User: The target is a DNA-binding protein from an unclassified Brevundimonas.

Target sequence: MSLTYPNVGGAFGALETMSTKQAGRLLGLSHRTLEDWRLKGLGPRFLKLGRRVRYRLADIAAYQDGCTFANTGEALAA

Starting nanobody: QVQLQESGGGLVQPGGSLRLSCAASGSISNIPFMGWYRQAPGKQREPVAISMSRGGTDYAEPVKGRFTISRDNAQNKVYLQMNSLKPEDTAVYYCWLYQSKSGRQSWGQGTQVTVSS

This is the structural model for those sequences.
């Protein structure tokens, strides 16, 4: 099971972080794309906890919001 | 604050199907994550399925291939189609969402699903 367990401290923010594979499934991307993006300084922000990489829900959501554009011209200028 | 109300729970025999529905009091098109959790008697609440707006889905391992989450942004509803139900799926099922900027989560009041012969 790749989902973060919901009972983190009993708080309603229980699903705070996820693995690279889980983030890929939710974004519709291969985990290898996310891995490559981390090396290139692209994509969602991430936590580096020693050798482990975790993605916060907030950072995945913020990444998607930043990819939302009114038209193609706006997207190219970004 | 978006309010969530579940429906569609009930008693079903093993191998049966149910479709859970979650009605939101406001627009869900900009809600990045919505999903379903469940809590069985004597156990902790656990994730079942998560859907990202304009993205994909993810499922807990015990339900993969049997459960399907979907969104209807036009009607502000989220669904959980549950097939091939097993006694271990017996739980209260909760609709859930996560709001991007506030970081706030909202929970429904839950709907009981009981799988028993």
């Amino acid at each position: 099971m790749s989902l973060t367990y919901p009972n983190v401290g009993g708080a309603f923010g229980a699903l705070e972080t996820m693995s690279t594979k889980q983030a890929g499934r939710l974004l519709g991307l291969s985990h290898r794309t996310l891995e490559d993006w981390r090396l290139k300084g692209l994509g969602p922000r991430f936590l580096k906890l020693g050798r482990r990489v975790r993605y916060r829900l907030a950072d995945i959501a913020a990444y998607q919001d930043g990819c939302t554009f009114a038209n193609t011209g706006e997207a190219l200028a970004a | 604050q978006v309010q969530l109300q579940e429906s569609g729970g009930g008693l079903v025999q093993p191998g049966g199907s149910l479709r859970l529905s979650c009605a939101a009091s406001g627009s869900i098109s900009n809600i990045p994550f919505m999903g379903w959790y469940r809590q069985a008697p004597g156990k902790q609440r656990e994730p079942v399925a998560i859907s990202m707006s304009r993205g994909g889905t993810d499922y807990a391992e015990p339900v993969k291939g049997r459960f399907t989450i979907s969104r209807d942004n036009a009607q502000n509803k989220v669904y959980l189609q549950m097939n091939s139900l097993k006694p271990e799926d017996t739980a209260v099922y909760y609709c859930w969402l996560y709001q991007s900027k506030s970081g706030r989560q909202s929970w429904g009041q839950g709907t009981q699903v009981t799988v028993s012969s």

All structures and binding changes here are computational predictions, not measurements. What does M52Y+R54K do to the nanobody?

Advisor: It comes out far behind in the prediction. In the starting design, our first reference, binder M52 nestles among target L26, L27, I60 and Q64, while binder R54 hydrogen-bonds to target Q64 and T68. The variant cannot be placed reliably. Tyrosine may be too bulky, or lysine may fail to replace arginine's bonds.

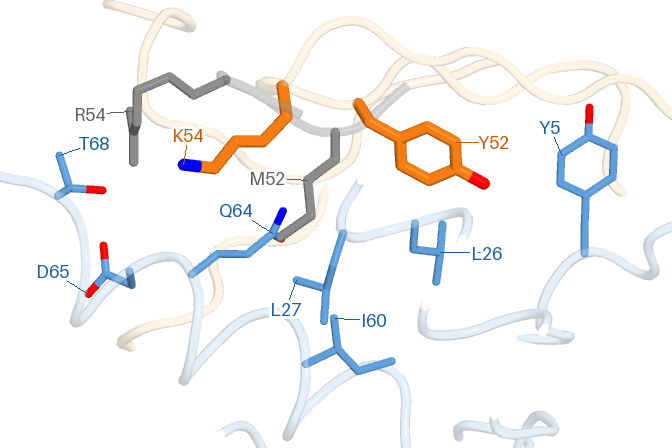
M52Y+R54K near target L26, L27, I60, Q64 and T68, with old side chains gray, new ones orange and target residues blue. Only one of the repeated predictions is pictured each time, with dashes for its possible hydrogen bonds; the text follows the consensus of the predictions, so the two can differ.

User: How about T57W+Y98L?

Advisor: This variant scores below the reference. Binder T57 only grazes target R25 and L26, whereas binder Y98 rests against target L57 and A58. The new arrangement is uncertain, so the cost could lie in the added bulk, the lost ring or both.

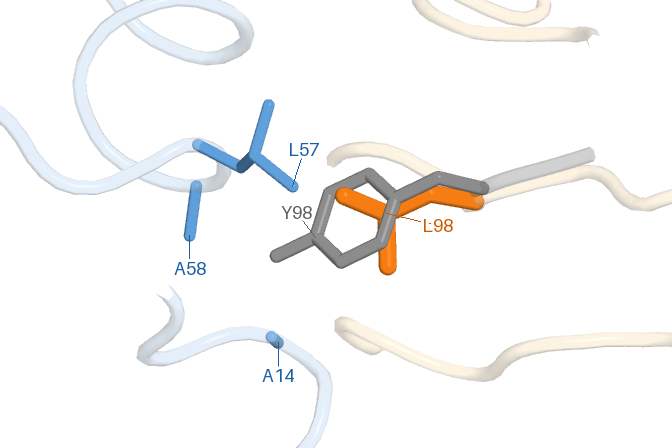
Y98L with target A14, L57 and A58.

User: And F33W+S53D?

Advisor: The calculation strongly disfavors it. In the reference, binder F33 meets the hydrophobic target residues L26, L57 and I60, and binder S53 hydrogen-bonds to target Q64. No dependable complex emerges. A larger ring might crowd that patch, but this pair does not separate the two swaps.

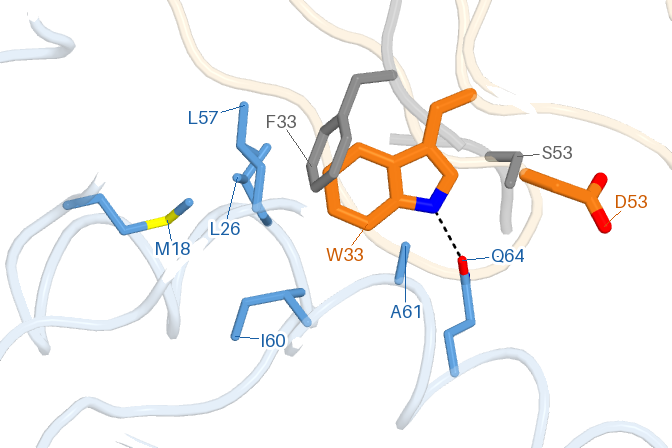
F33W+S53D with target L26, L57, I60 and Q64.

User: What happens with M52L?

Advisor: Predicted affinity is higher, and this becomes the reference. Leucine keeps methionine's contacts with target L26, L27 and Q64, though not I60, while binder F33 trades target L26 for M18. The contacts alone do not explain the gain, but a less flexible hydrophobic side chain may settle here at lower cost.

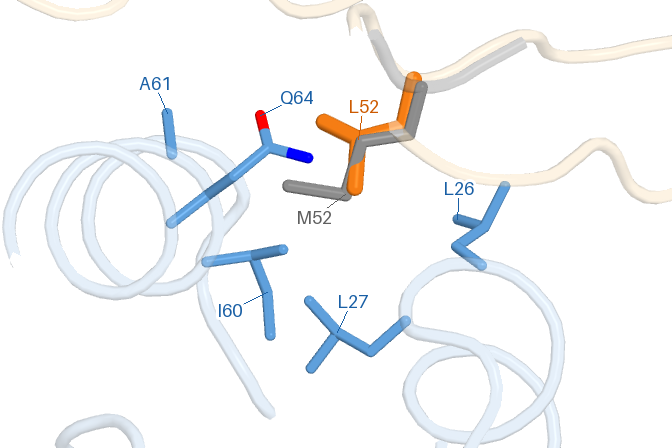
M52L with target L26, L27, I60 and Q64.

User: With L52 in place, what does T57P do?

Advisor: It underperforms badly in silico, leaving no trustworthy placement. The threonine hardly reaches target R25 and L26, so the backbone is the likelier issue. Proline could distort the CDR2 loop beside binder G56, whose backbone hydrogen-bonds to that of target L26.

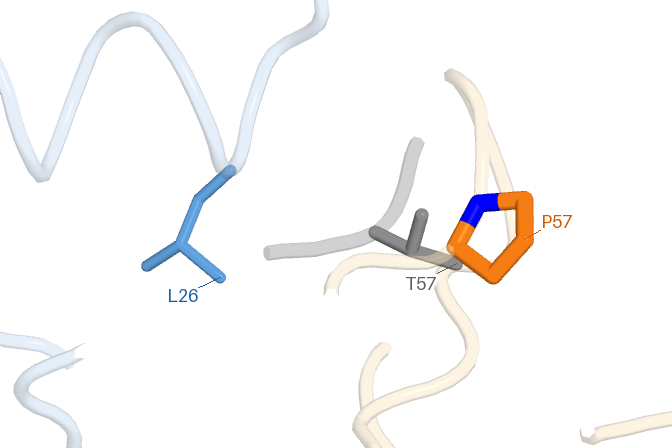
T57P beside target L26.

User: What about G55V?

Advisor: It comes out behind in the prediction. Glycine only brushes target L26 and Q64. Valine gains contact with target L27, but the nanobody shifts: binder S53 loses its backbone hydrogen bond to target Q64, and binder D58 stops packing against target R25. The new contact seems not to repay that disturbance.

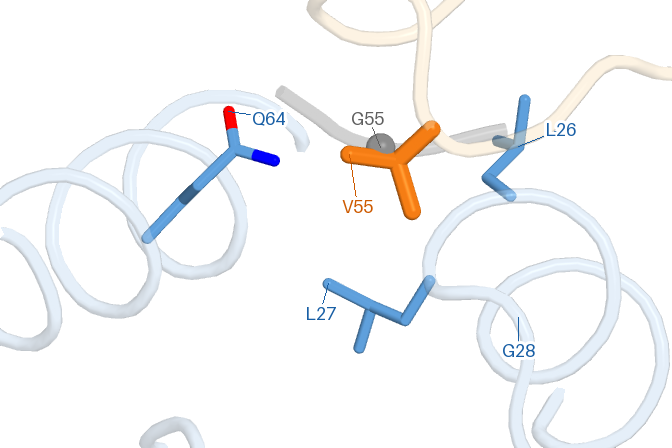
G55V with target L26, L27, G28 and Q64.

User: And S53A?

Advisor: It scores about level with the reference, so serine stays. Both residues hydrogen-bond to target Q64 through the backbone, which suggests that the serine hydroxyl is dispensable.

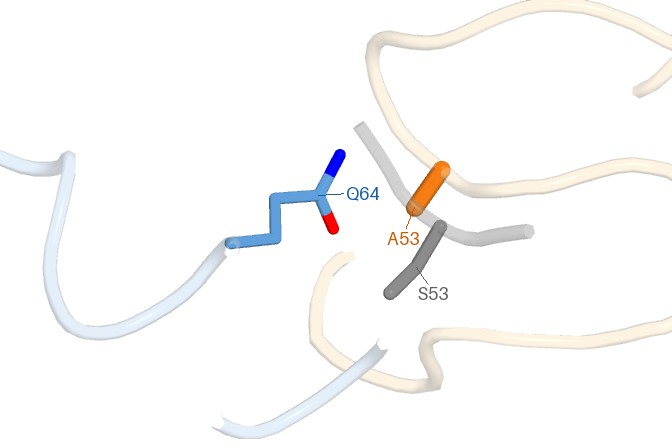
S53A beside target Q64.

User: How does L52E fare?

Advisor: Predicted affinity is much lower, and the binding geometry is unresolved. Binder L52 lies against target L26, L27 and Q64. Glutamate would bring a charge into this largely nonpolar spot, probably shedding water with no opposite charge to compensate.

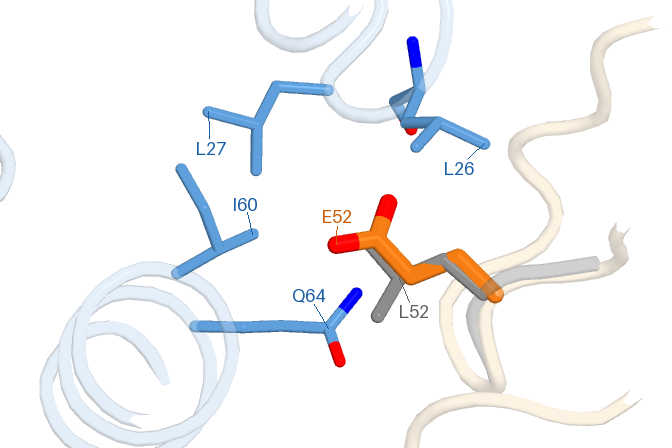
L52E overlaid on the reference pose, with target L26, L27, I60 and Q64.

User: What does Y98R do?

Advisor: The calculation disfavors it. Tyrosine contacts both L57 and A58 on the target, while arginine retains only L57. A flat aromatic ring probably covers this nonpolar surface better than a flexible, charged chain.

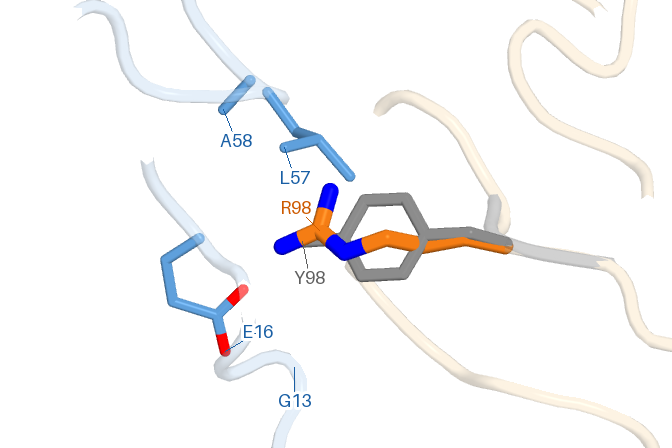
Y98R with target L57 and A58, the reference overlaid on the variant's pose.

User: And D58Q+Y98M?

Advisor: That pair scores far below the reference, with no clear docking arrangement. Binder D58 sits against target R25 and L26 and forms a salt bridge with the arginine, which neutral glutamine cannot do. Methionine also removes the ring that covers target L57 and A58. Either loss could contribute.

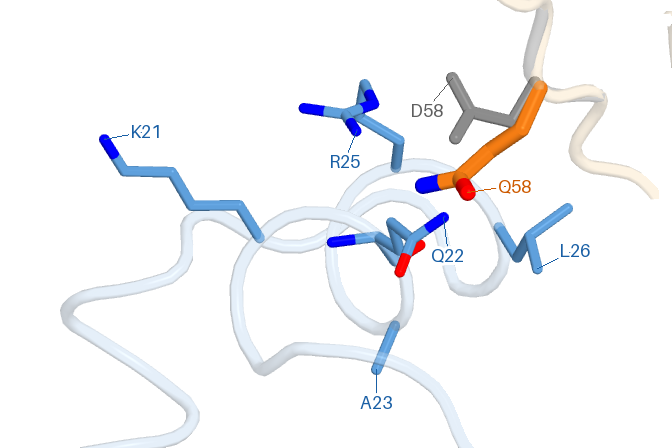
D58Q overlaid on the reference pose, with target Q22, R25 and L26.

User: What about Q105H?

Advisor: It outperforms the reference in silico and is carried forward. The glutamine, in the binder's CDR3 loop, scarcely touches target A14. Histidine lies against target A14 and E16 and hydrogen-bonds to both E16 and the backbone of L15. Its compact ring offers a packing surface and polar nitrogens together, which plausibly suits this target loop.

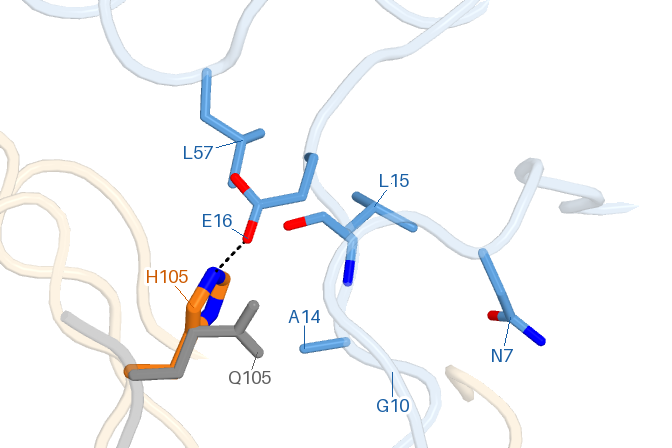
Q105H with target A14, L15 and E16.

User: How does N30R+S53D do on that background?

Advisor: It comes out ahead in the prediction, and both swaps join the reference. Binder N30, in CDR1, has no stable target contact. Arginine there forms a salt bridge with target D65 and hydrogen-bonds to target Q64 and the backbone of A61. Binder D53 keeps serine's backbone bond to target Q64. The new contacts belong to arginine, but neither swap is tested alone, so the gain belongs to the pair.

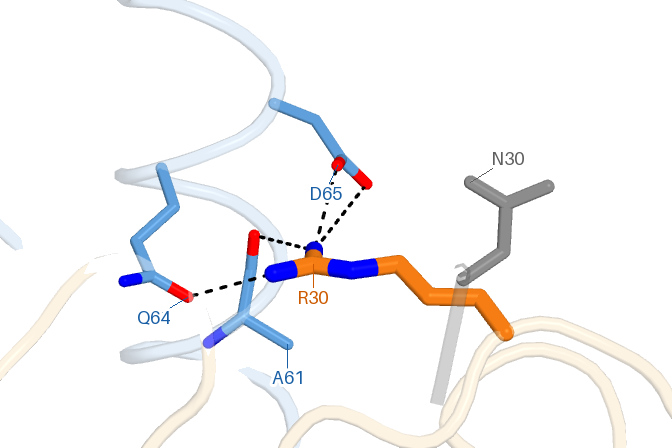
N30R with target A61, Q64 and D65.

User: What happens with D53N+Y98D?

Advisor: Predicted affinity falls sharply, and no reliable complex is found. Binder D53 bonds to target Q64 through its backbone, as asparagine could in principle. A short, charged aspartate facing target L57 and A58 in place of tyrosine is the likelier problem, though that remains an inference.

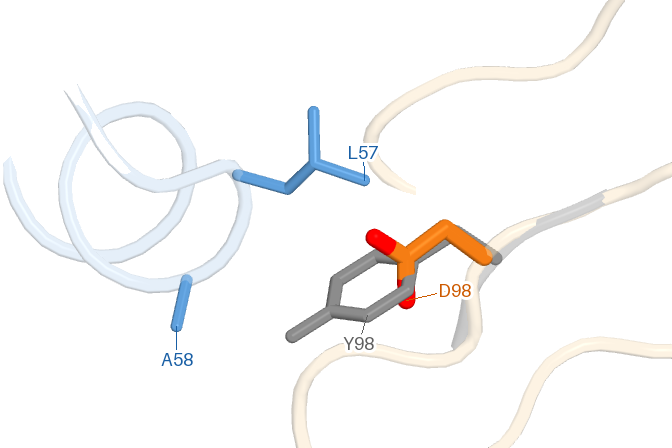
Y98D overlaid on the reference pose, with target L57 and A58.

User: And P32I?

Advisor: This variant underperforms in silico. Isoleucine touches target A61 just as proline does, but binder R30 loses its hydrogen bond to that residue's backbone. Proline's rigidity may help hold CDR1 in position.

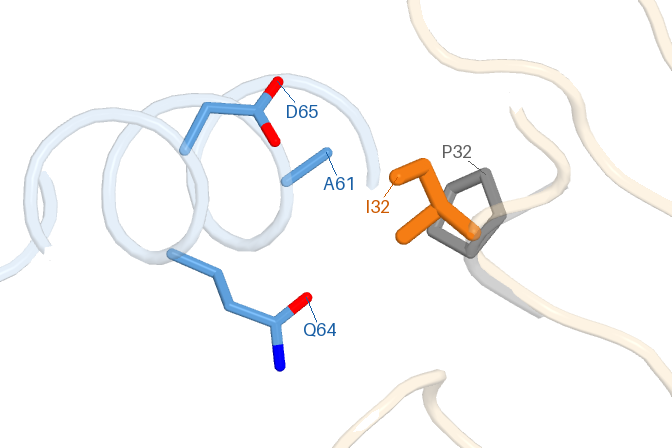
P32I with target A61, Q64 and D65.

User: What does R30H+G56R do?

Advisor: It is heavily disfavored by the calculation, and its placement is uncertain. Histidine is shorter than arginine and mostly neutral, so it may forfeit the bonds to target A61, Q64 and D65. A large side chain at binder position 56 could also disrupt the close backbone pairing with target L26.

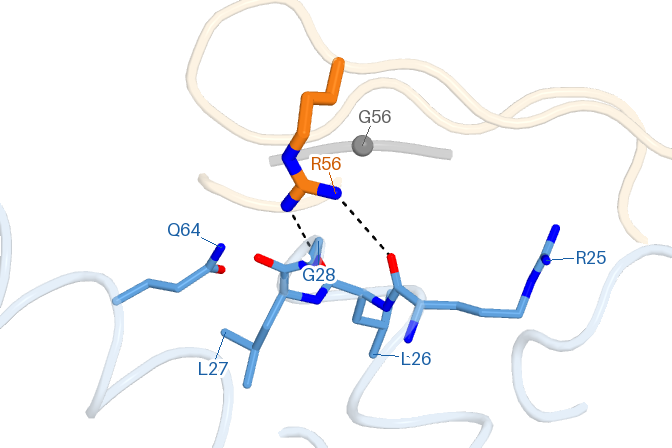
G56R with target R25, L26, L27 and G28.

User: How about D58Q+H105A?

Advisor: It lands far behind in the prediction, with no credible pose to inspect. The swaps remove the charge that pairs with target R25 and the ring that engages target A14 and E16. Weakening two separate anchors could explain the drop, but their shares are unknown.

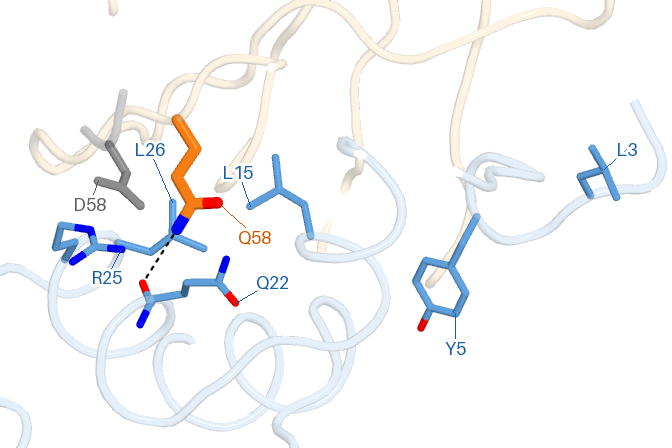
D58Q with target Q22, R25 and L26.

User: And Y98E?

Advisor: It scores far below the reference and cannot be docked with confidence. Here the loss traces to one position. Glutamate presumably makes a poor substitute for a ring against the nonpolar target residues L57 and A58. Since arginine also loses ground, neither charge appears welcome.

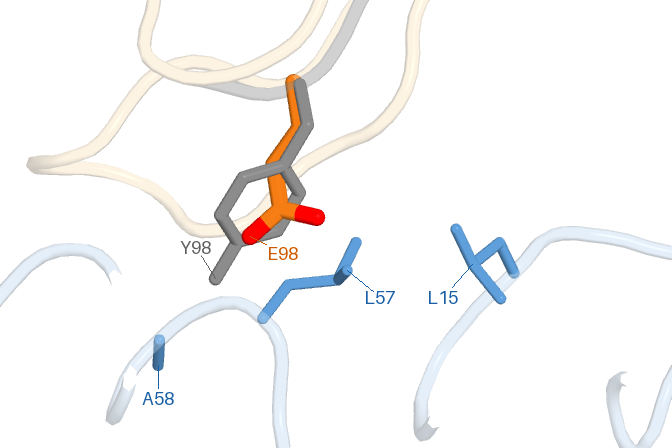
Y98E overlaid on the reference pose, with target L15, L57 and A58.

User: What about F33V+Y98R?

Advisor: Predicted affinity is far lower, with no well-defined complex. Binder F33 spans target M18, L57 and I60, and valine is probably too short to do so. Y98R gives up the ring against target L57 and A58 and is disfavored alone on an earlier reference, so valine's share is unclear.

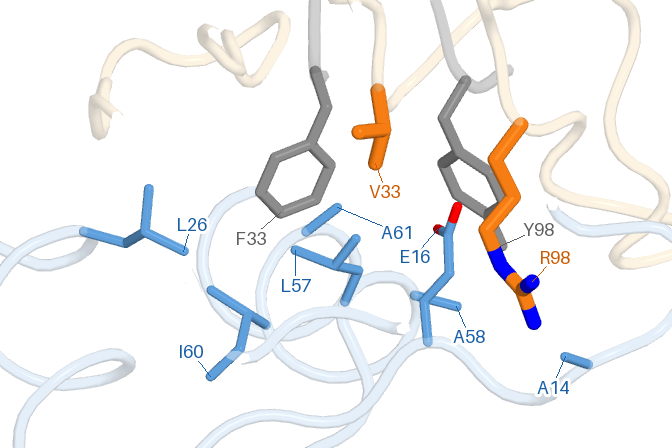
F33V+Y98R with target L26, L57, A58 and I60.

User: Which design is best overall?

Advisor: The one carrying N30R+M52L+S53D+Q105H. It comes out far ahead of the start in the prediction, and its interface is modelled with confidence.

Final sequence: QVQLQESGGGLVQPGGSLRLSCAASGSISRIPFMGWYRQAPGKQREPVAISLDRGGTDYAEPVKGRFTISRDNAQNKVYLQMNSLKPEDTAVYYCWLYQSKSGRHSWGQGTQVTVSS

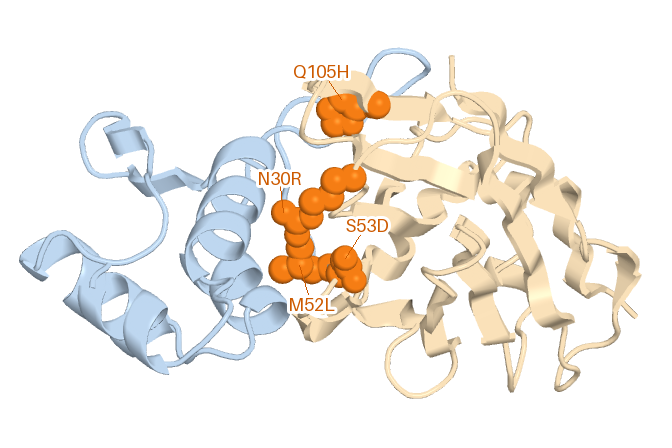
The whole final complex, with the target pale blue, the binder pale orange and side chains that differ from the start as orange spheres.

User: So what does this target want from a binder?

Advisor: The predictions favor a hydrophobic center with polar anchors around it. In the center, binder L52 meets target L26, L27 and I60, while the binder's aromatic F33, W96 and Y98 gather around target L57. Leucine is the best residue tried at binder position 52, and every variant replacing F33 or Y98 falls behind, though F33 is only changed in pairs.

Around that center, the favored design sets binder R30 and R54 against target Q64 and D65, the acidic binder D58 against target R25, and binder H105 against target A14 and E16. Binder position 53 bonds through its backbone and appears to accept serine, alanine or aspartate.

On the binder, the calculations argue against glutamate at 52, either charge at 98, and swaps likely to reshape the loops, such as removing P32 or placing valine at 55 or proline at 57. They also lean toward keeping G56 for its backbone bond to target L26, although the evidence for G56, R30, R54 and D58 comes only from paired swaps.